# Designing a nanobody against a Microviridae nonstructural protein

The target is a nonstructural protein from unclassified Microviridae: MTQRAVLAVFDSAVQAYGQPIFVAHVGAGVRSFQDEVQRPAQDNSLHMHSEDYHLSHIADYDEETGAFTVPREGVRVLIRGKDVPKKEHQA

The starting binder is a nanobody, numbered sequentially along its chain: QVKLQESGGGLVQPGGSLRLSCASSVPFSDLIGRGWYRQAPGKQRELVAGISILRMLRYADSVKGRFTISRDDAKNTVFLQMNSLTTEDTAVYYCNARSLENDVEQDYWGQGTQVTVSS

Every structure and effect described here comes from computer prediction of the interface, not from measurement.

## CDR1 and CDR2 against the target's strands

Binder D30, in CDR1, forms a salt bridge with target R4. What happens when D30E keeps the charge but lengthens the side chain?

The swap is predicted to improve binding, so this variant becomes the template, the best design so far and the base for the next round. E30 only grazes target R4 and A24. The salt bridge is gone, and the contacts do not explain the gain.

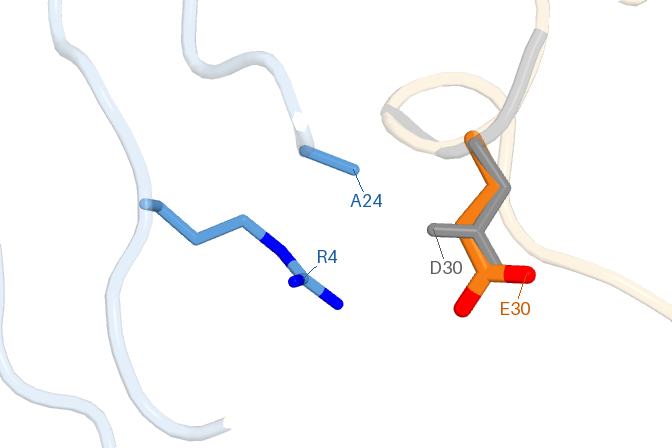
D30E is shown with the old side chain in gray, the new one in orange, and target R4 and A24 in blue. In every panel, a dashed line is a polar contact in that particular model; some don't hold up in repeat predictions, and the text doesn't count them.

Binder L54, in CDR2, nestles against target I21, S32, F33 and L55. How does the design fare when L54G removes this side chain?

Predicted binding is greatly impaired, and the template stays as it is. The variant cannot be placed reliably on the target. Leucine probably fills a mostly hydrophobic pocket between the target's strands and helix, which glycine would leave empty.

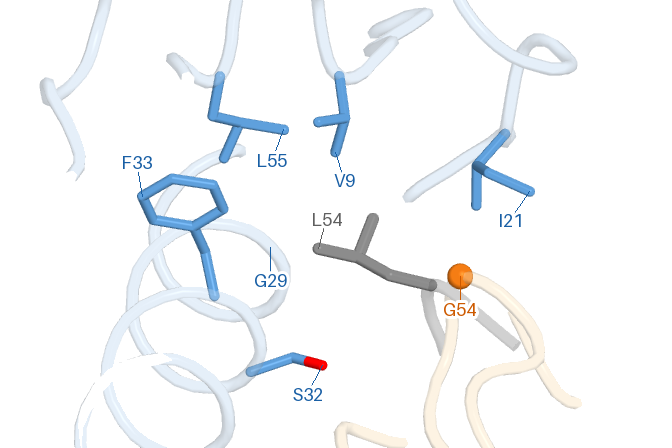
L54G is laid onto the earlier design's pose, with target V9, I21, G29, S32, F33 and L55.

Binder S29, in CDR1, hydrogen-bonds to target R4, rests against V23 and shares a backbone hydrogen bond with A24. What does S29I do?

It is predicted to improve binding greatly and joins D30E in the template. I29 gives up the hydrogen bond to target R4 but keeps the backbone bond, and it lies against target R4, F22, V23 and A24. Elsewhere, binder I32 gains target S32, binder L54 trades target L55 for G29, and binder M56 loses target L46. The likely lesson is that this patch rewards nonpolar coverage more than a small polar contact.

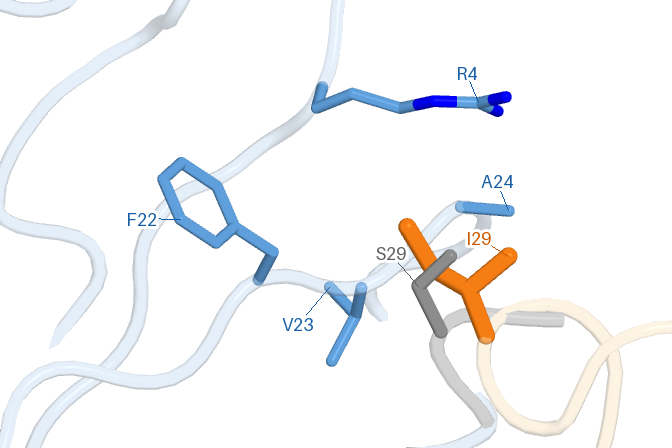
S29I appears with target R4, F22, V23 and A24.

## CDR1 and CDR2 around the target's helix

Binder R58, in CDR2, leans on target R39, bringing two positive charges together. What follows from R58Y, which puts a neutral ring there?

The swap is predicted to impair binding and is dropped. Y58 still contacts target R39, while binder L54 gains contact with target L55 and binder E105 with target R31. These contacts do not account for the loss, but they show that removing an apparent charge conflict need not help.

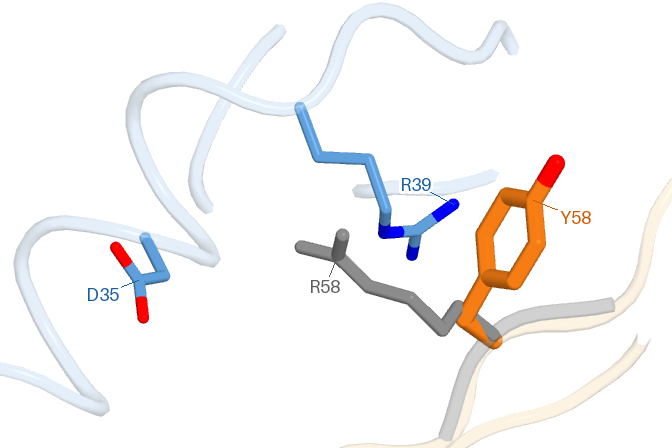
R58Y is drawn beside target D35 and R39.

Binder I53, in CDR2, only brushes target I21, F22, V23, A28, G29 and S32. How does the interface respond to the negative charge of I53E?

A large impairment of binding is predicted, so isoleucine stays. No dependable arrangement of the complex emerges. The surroundings are mostly nonpolar, so glutamate would probably shed water without finding a positive partner. Even light contacts can restrict what a position accepts.

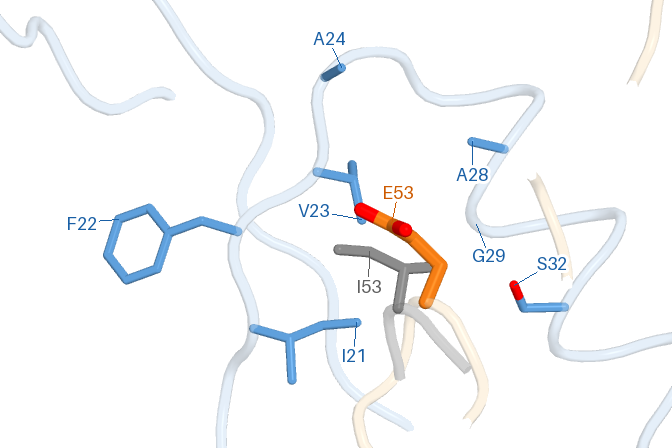
I53E is shown among target I21, F22, V23, A24, A28, G29 and S32.

Binder L31, in CDR1, makes only glancing contact with target A28. What comes of enlarging it with L31F?

This round is predicted to impair binding severely, and the template keeps leucine. F31 finds no consistent partner on the target. Binder L54 and M56 regain target L55 and L46, respectively, but binder I32 loses target R31 and S32. The ring may shift CDR1 and loosen its neighbor's hold on the helix.

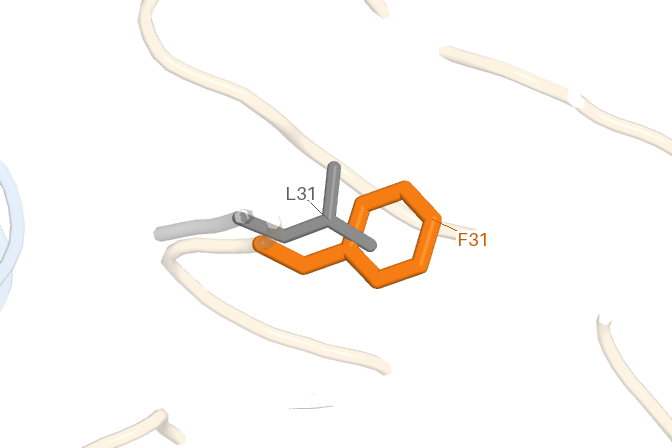
L31F is shown with no target residue near enough to draw.

In the template, binder L54 touches target I21, G29, S32 and F33. What is the effect of L54F, which supplies a larger hydrophobic side chain?

Modelled binding is heavily impaired, and the swap is discarded. The prediction does not settle on a trustworthy complex. Taken with the glycine result, this suggests a pocket that needs filling but has little room for a ring.

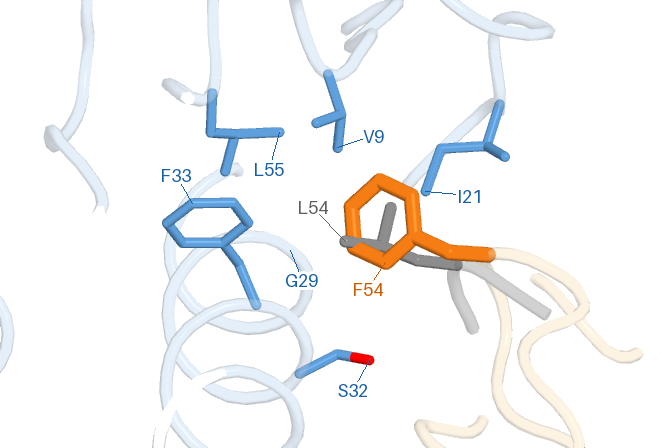
L54F appears with target V9, I21, G29, S32, F33 and L55.

Binder R55, in CDR2, lies against target I21. What happens when R55G takes its side chain away?

The swap is expected to impair binding greatly, so arginine is retained. G55 makes no lasting contact with the target. Arginine's long carbon stem probably covers target I21, and glycine may also make the loop too flexible next to binder L54.

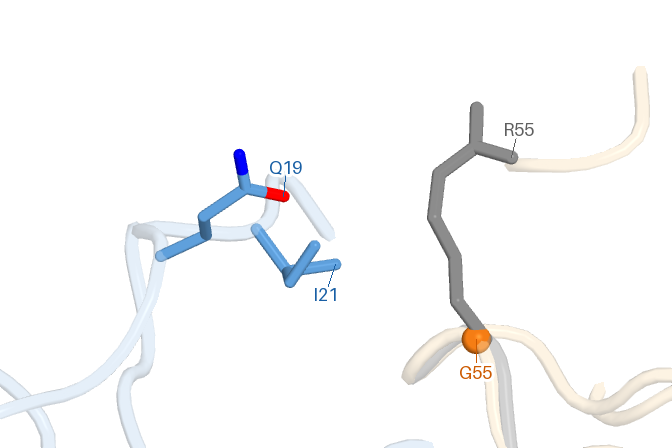
R55G is drawn with target Q19 and I21.

## The polar face of the helix

Binder S52, in CDR2, hydrogen-bonds to target S32. How does S52N, a longer polar side chain, compare?

It is predicted to impair binding, and serine remains. N52 touches target S32 without the hydrogen bond. Binder I29 loses its backbone bond to target A24, and binder I32 exchanges its close fit against target R31 and S32 for a backbone hydrogen bond to S32. Although binder L54 and M56 recover target L55 and L46, the extra length seems to disturb the seating of CDR1.

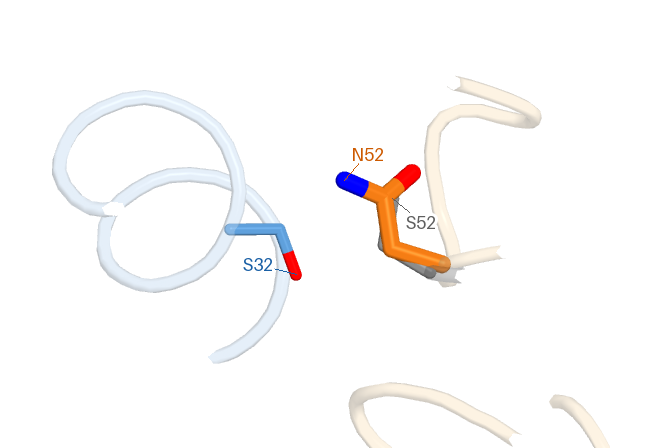
S52N is shown next to target S32.

What if S52Y replaces the same serine, and its hydrogen bond to target S32, with a hydroxyl carried on a ring?

Here the predicted impairment is large, and the template is unchanged. The binder's placement becomes uncertain, so no new contacts can be assigned. Both swaps at this position suggest a tight space in which serine has a suitable reach.

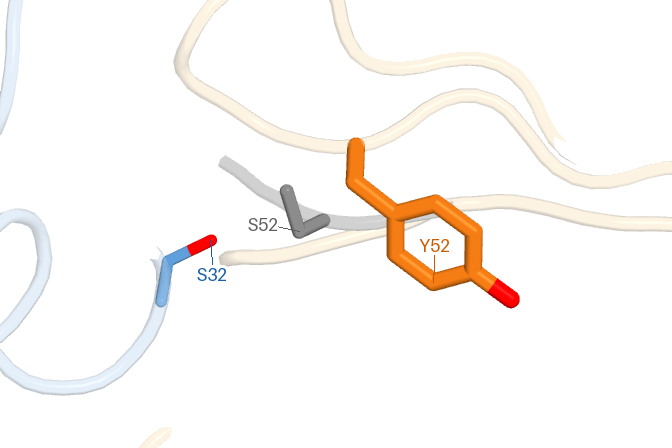
S52Y is drawn with target S32.

Binder R98, in CDR3, forms a salt bridge with target D35. What does reversing the charge with R98E do?

Binding is predicted to be sharply impaired, and the swap is not kept. E98 puts a negative charge close to target D35, probably turning attraction into repulsion. A new salt bridge between binder R58 and target E36 does not make up for it.

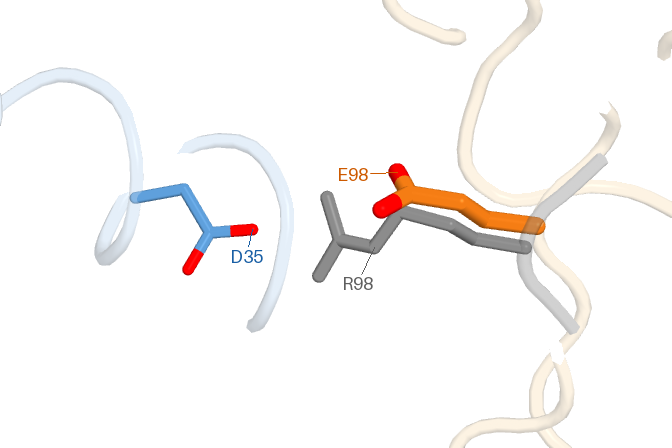
R98E appears beside target D35.

Binder I32, in CDR1, sits along the helix against target A28, R31 and S32. How does I32P turn out?

It is predicted to impair binding greatly, so the template keeps isoleucine. The variant has no well-defined position on the target. Proline offers a shorter reach and restricts the backbone, and either could spoil the loop's fit to the helix.

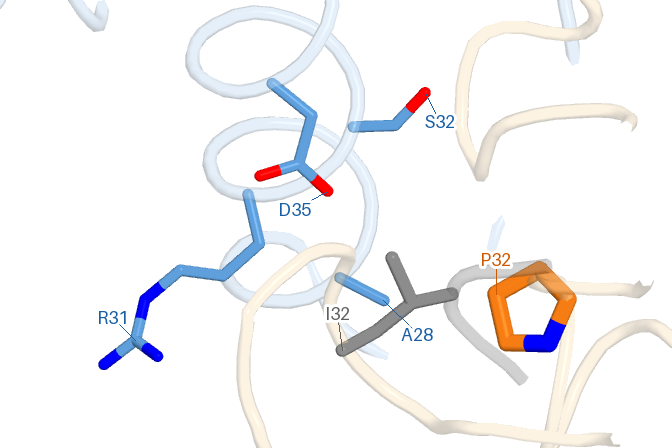
I32P is laid onto the earlier design's pose, with target A28, R31, S32 and D35.

## The pocket at target F33 and its surroundings

Binder L54 still meets target I21, G29, S32 and F33. What results from L54Y, which brings a ring with a polar tip?

The prediction is a severe impairment of binding, and leucine stays. As with phenylalanine, no reliable complex is found. Bulk is the likely shared problem, and burying a hydroxyl among nonpolar residues could add to the cost.

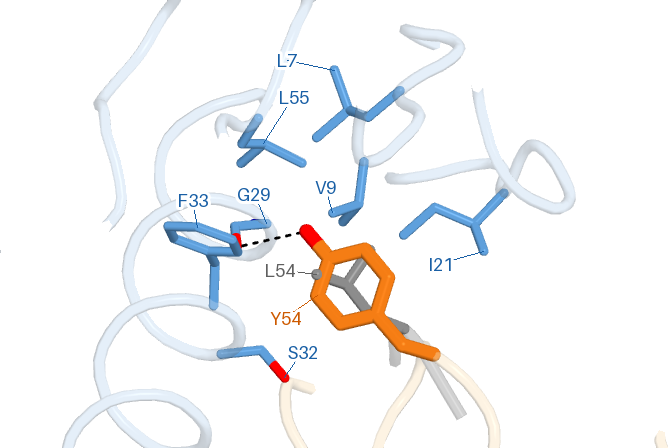
L54Y is shown among target L7, V9, I21, G29, S32, F33 and L55.

Binder M56, in CDR2, rests against target E36. What results from M56F, which exchanges a flexible chain for a ring?

This swap is predicted to improve binding and enters the template alongside D30E and S29I. F56 keeps the contact with target E36 and adds S32 and L46, while binder L54 again reaches target L55. The pocket's edge apparently has room for a broad, rigid side chain that covers more surface than methionine.

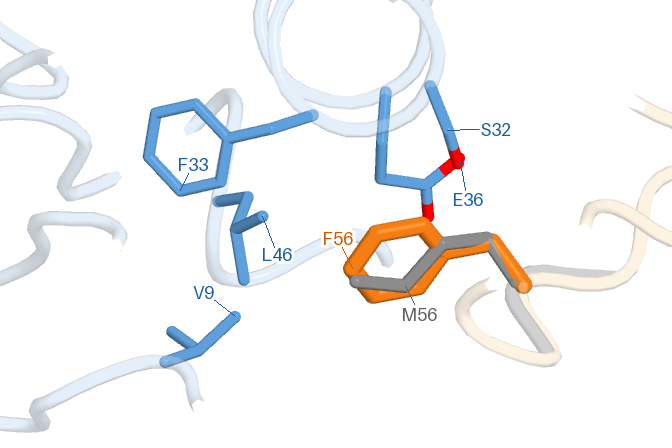
M56F appears with target V9, S32, F33, E36 and L46.

Binder L54 now contacts target I21, G29, S32, F33 and L55. What happens when L54I keeps the size but moves the branch point?

Computed binding is greatly impaired, and the swap is set aside. I54 holds on to target I21, S32 and F33 but misses G29 and L55. Binder I32 loses target R31 and S32, binder F56 trades target S32 for V9, and binder K64 gains a salt bridge with target D43. Since smaller, larger and differently branched residues all fare poorly, the pocket seems to select for leucine's shape as well as its hydrophobicity.

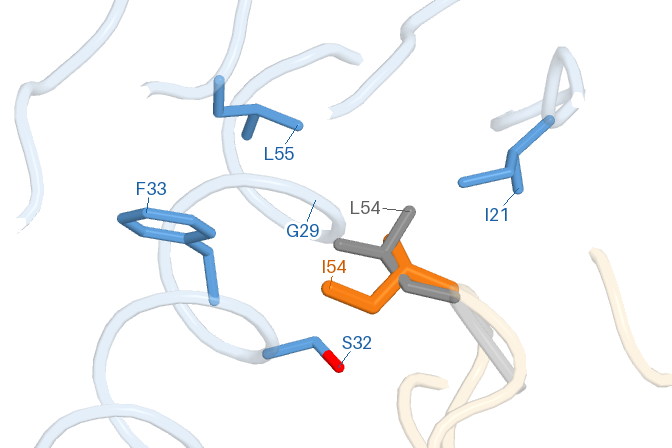
L54I is drawn with target I21, G29, S32, F33 and L55.

## CDR3 at target R31

Binder E105 lies against target R31 and forms a salt bridge with it, but is also near the negative target D35. What does neutralizing it with E105N do?

The swap is predicted to impair binding, so glutamate stays. N105 makes a hydrogen bond to target R31 in place of the salt bridge, and binder K64 pairs with target D43. The attraction to target R31 probably outweighs any repulsion from D35.

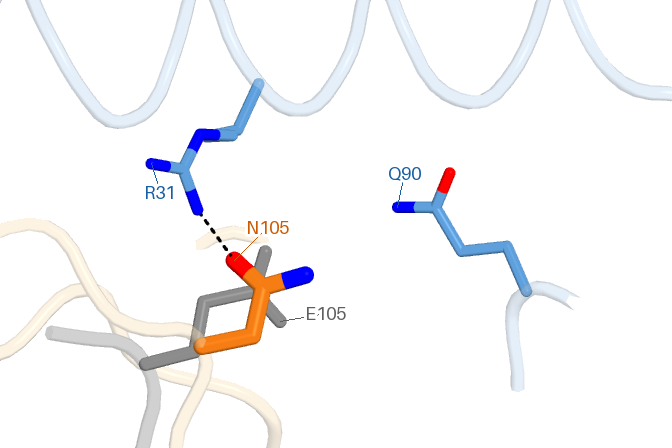
E105N is shown with target R31 and Q90.

## What this target wants from a binder

The best design overall carries S29I, D30E and M56F. Its interface is modelled with confidence, and its predicted binding is greatly improved over the start.

Its sequence is: QVKLQESGGGLVQPGGSLRLSCASSVPFIELIGRGWYRQAPGKQRELVAGISILRFLRYADSVKGRFTISRDDAKNTVFLQMNSLTTEDTAVYYCNARSLENDVEQDYWGQGTQVTVSS

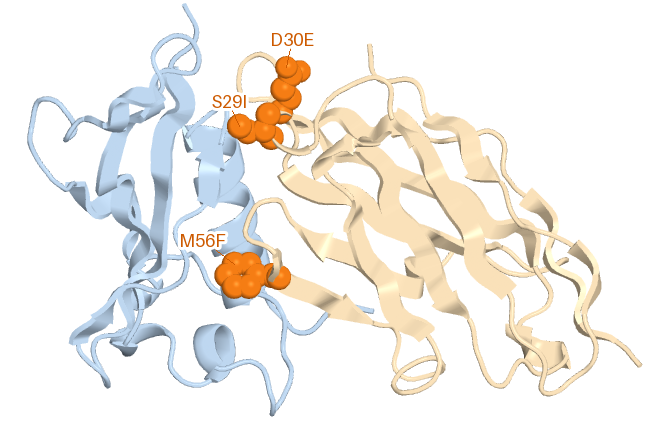
The whole final complex is shown with the target in pale blue, the binder in pale orange, and side chains that differ from the start as orange spheres.

The predictions favor a closely fitted hydrophobic center. Binder position 54 needs leucine, among the residues tried, for the pocket formed by target I21, G29, S32, F33 and L55. Around it, isoleucine at binder position 29 covers target R4, F22, V23 and A24, isoleucine at binder position 32 lies along the helix, and phenylalanine at binder position 56 spans target S32, E36 and L46.

They also favor specific polar partners: a small hydrogen-bonding serine at binder position 52 for target S32, a positive binder R98 for target D35, and a negative binder E105 for target R31. Binder R55 appears to contribute a long side chain over target I21. Binder E30, L31, I53 and R58 are preferred to the alternatives tried, although their contacts alone would hardly suggest it.

The predictions argue against glycine at binder positions 54 and 55, proline at 32, extra bulk at 31, 52 and 54, altered branching at 54, and negative charge at 53 and 98. Neutralizing binder R58 or E105 to relieve a nearby like charge is also disfavored in the swaps tried. Added nonpolar surface is favored at binder positions 29 and 56, with the central leucine and the CDR3 salt bridges left intact.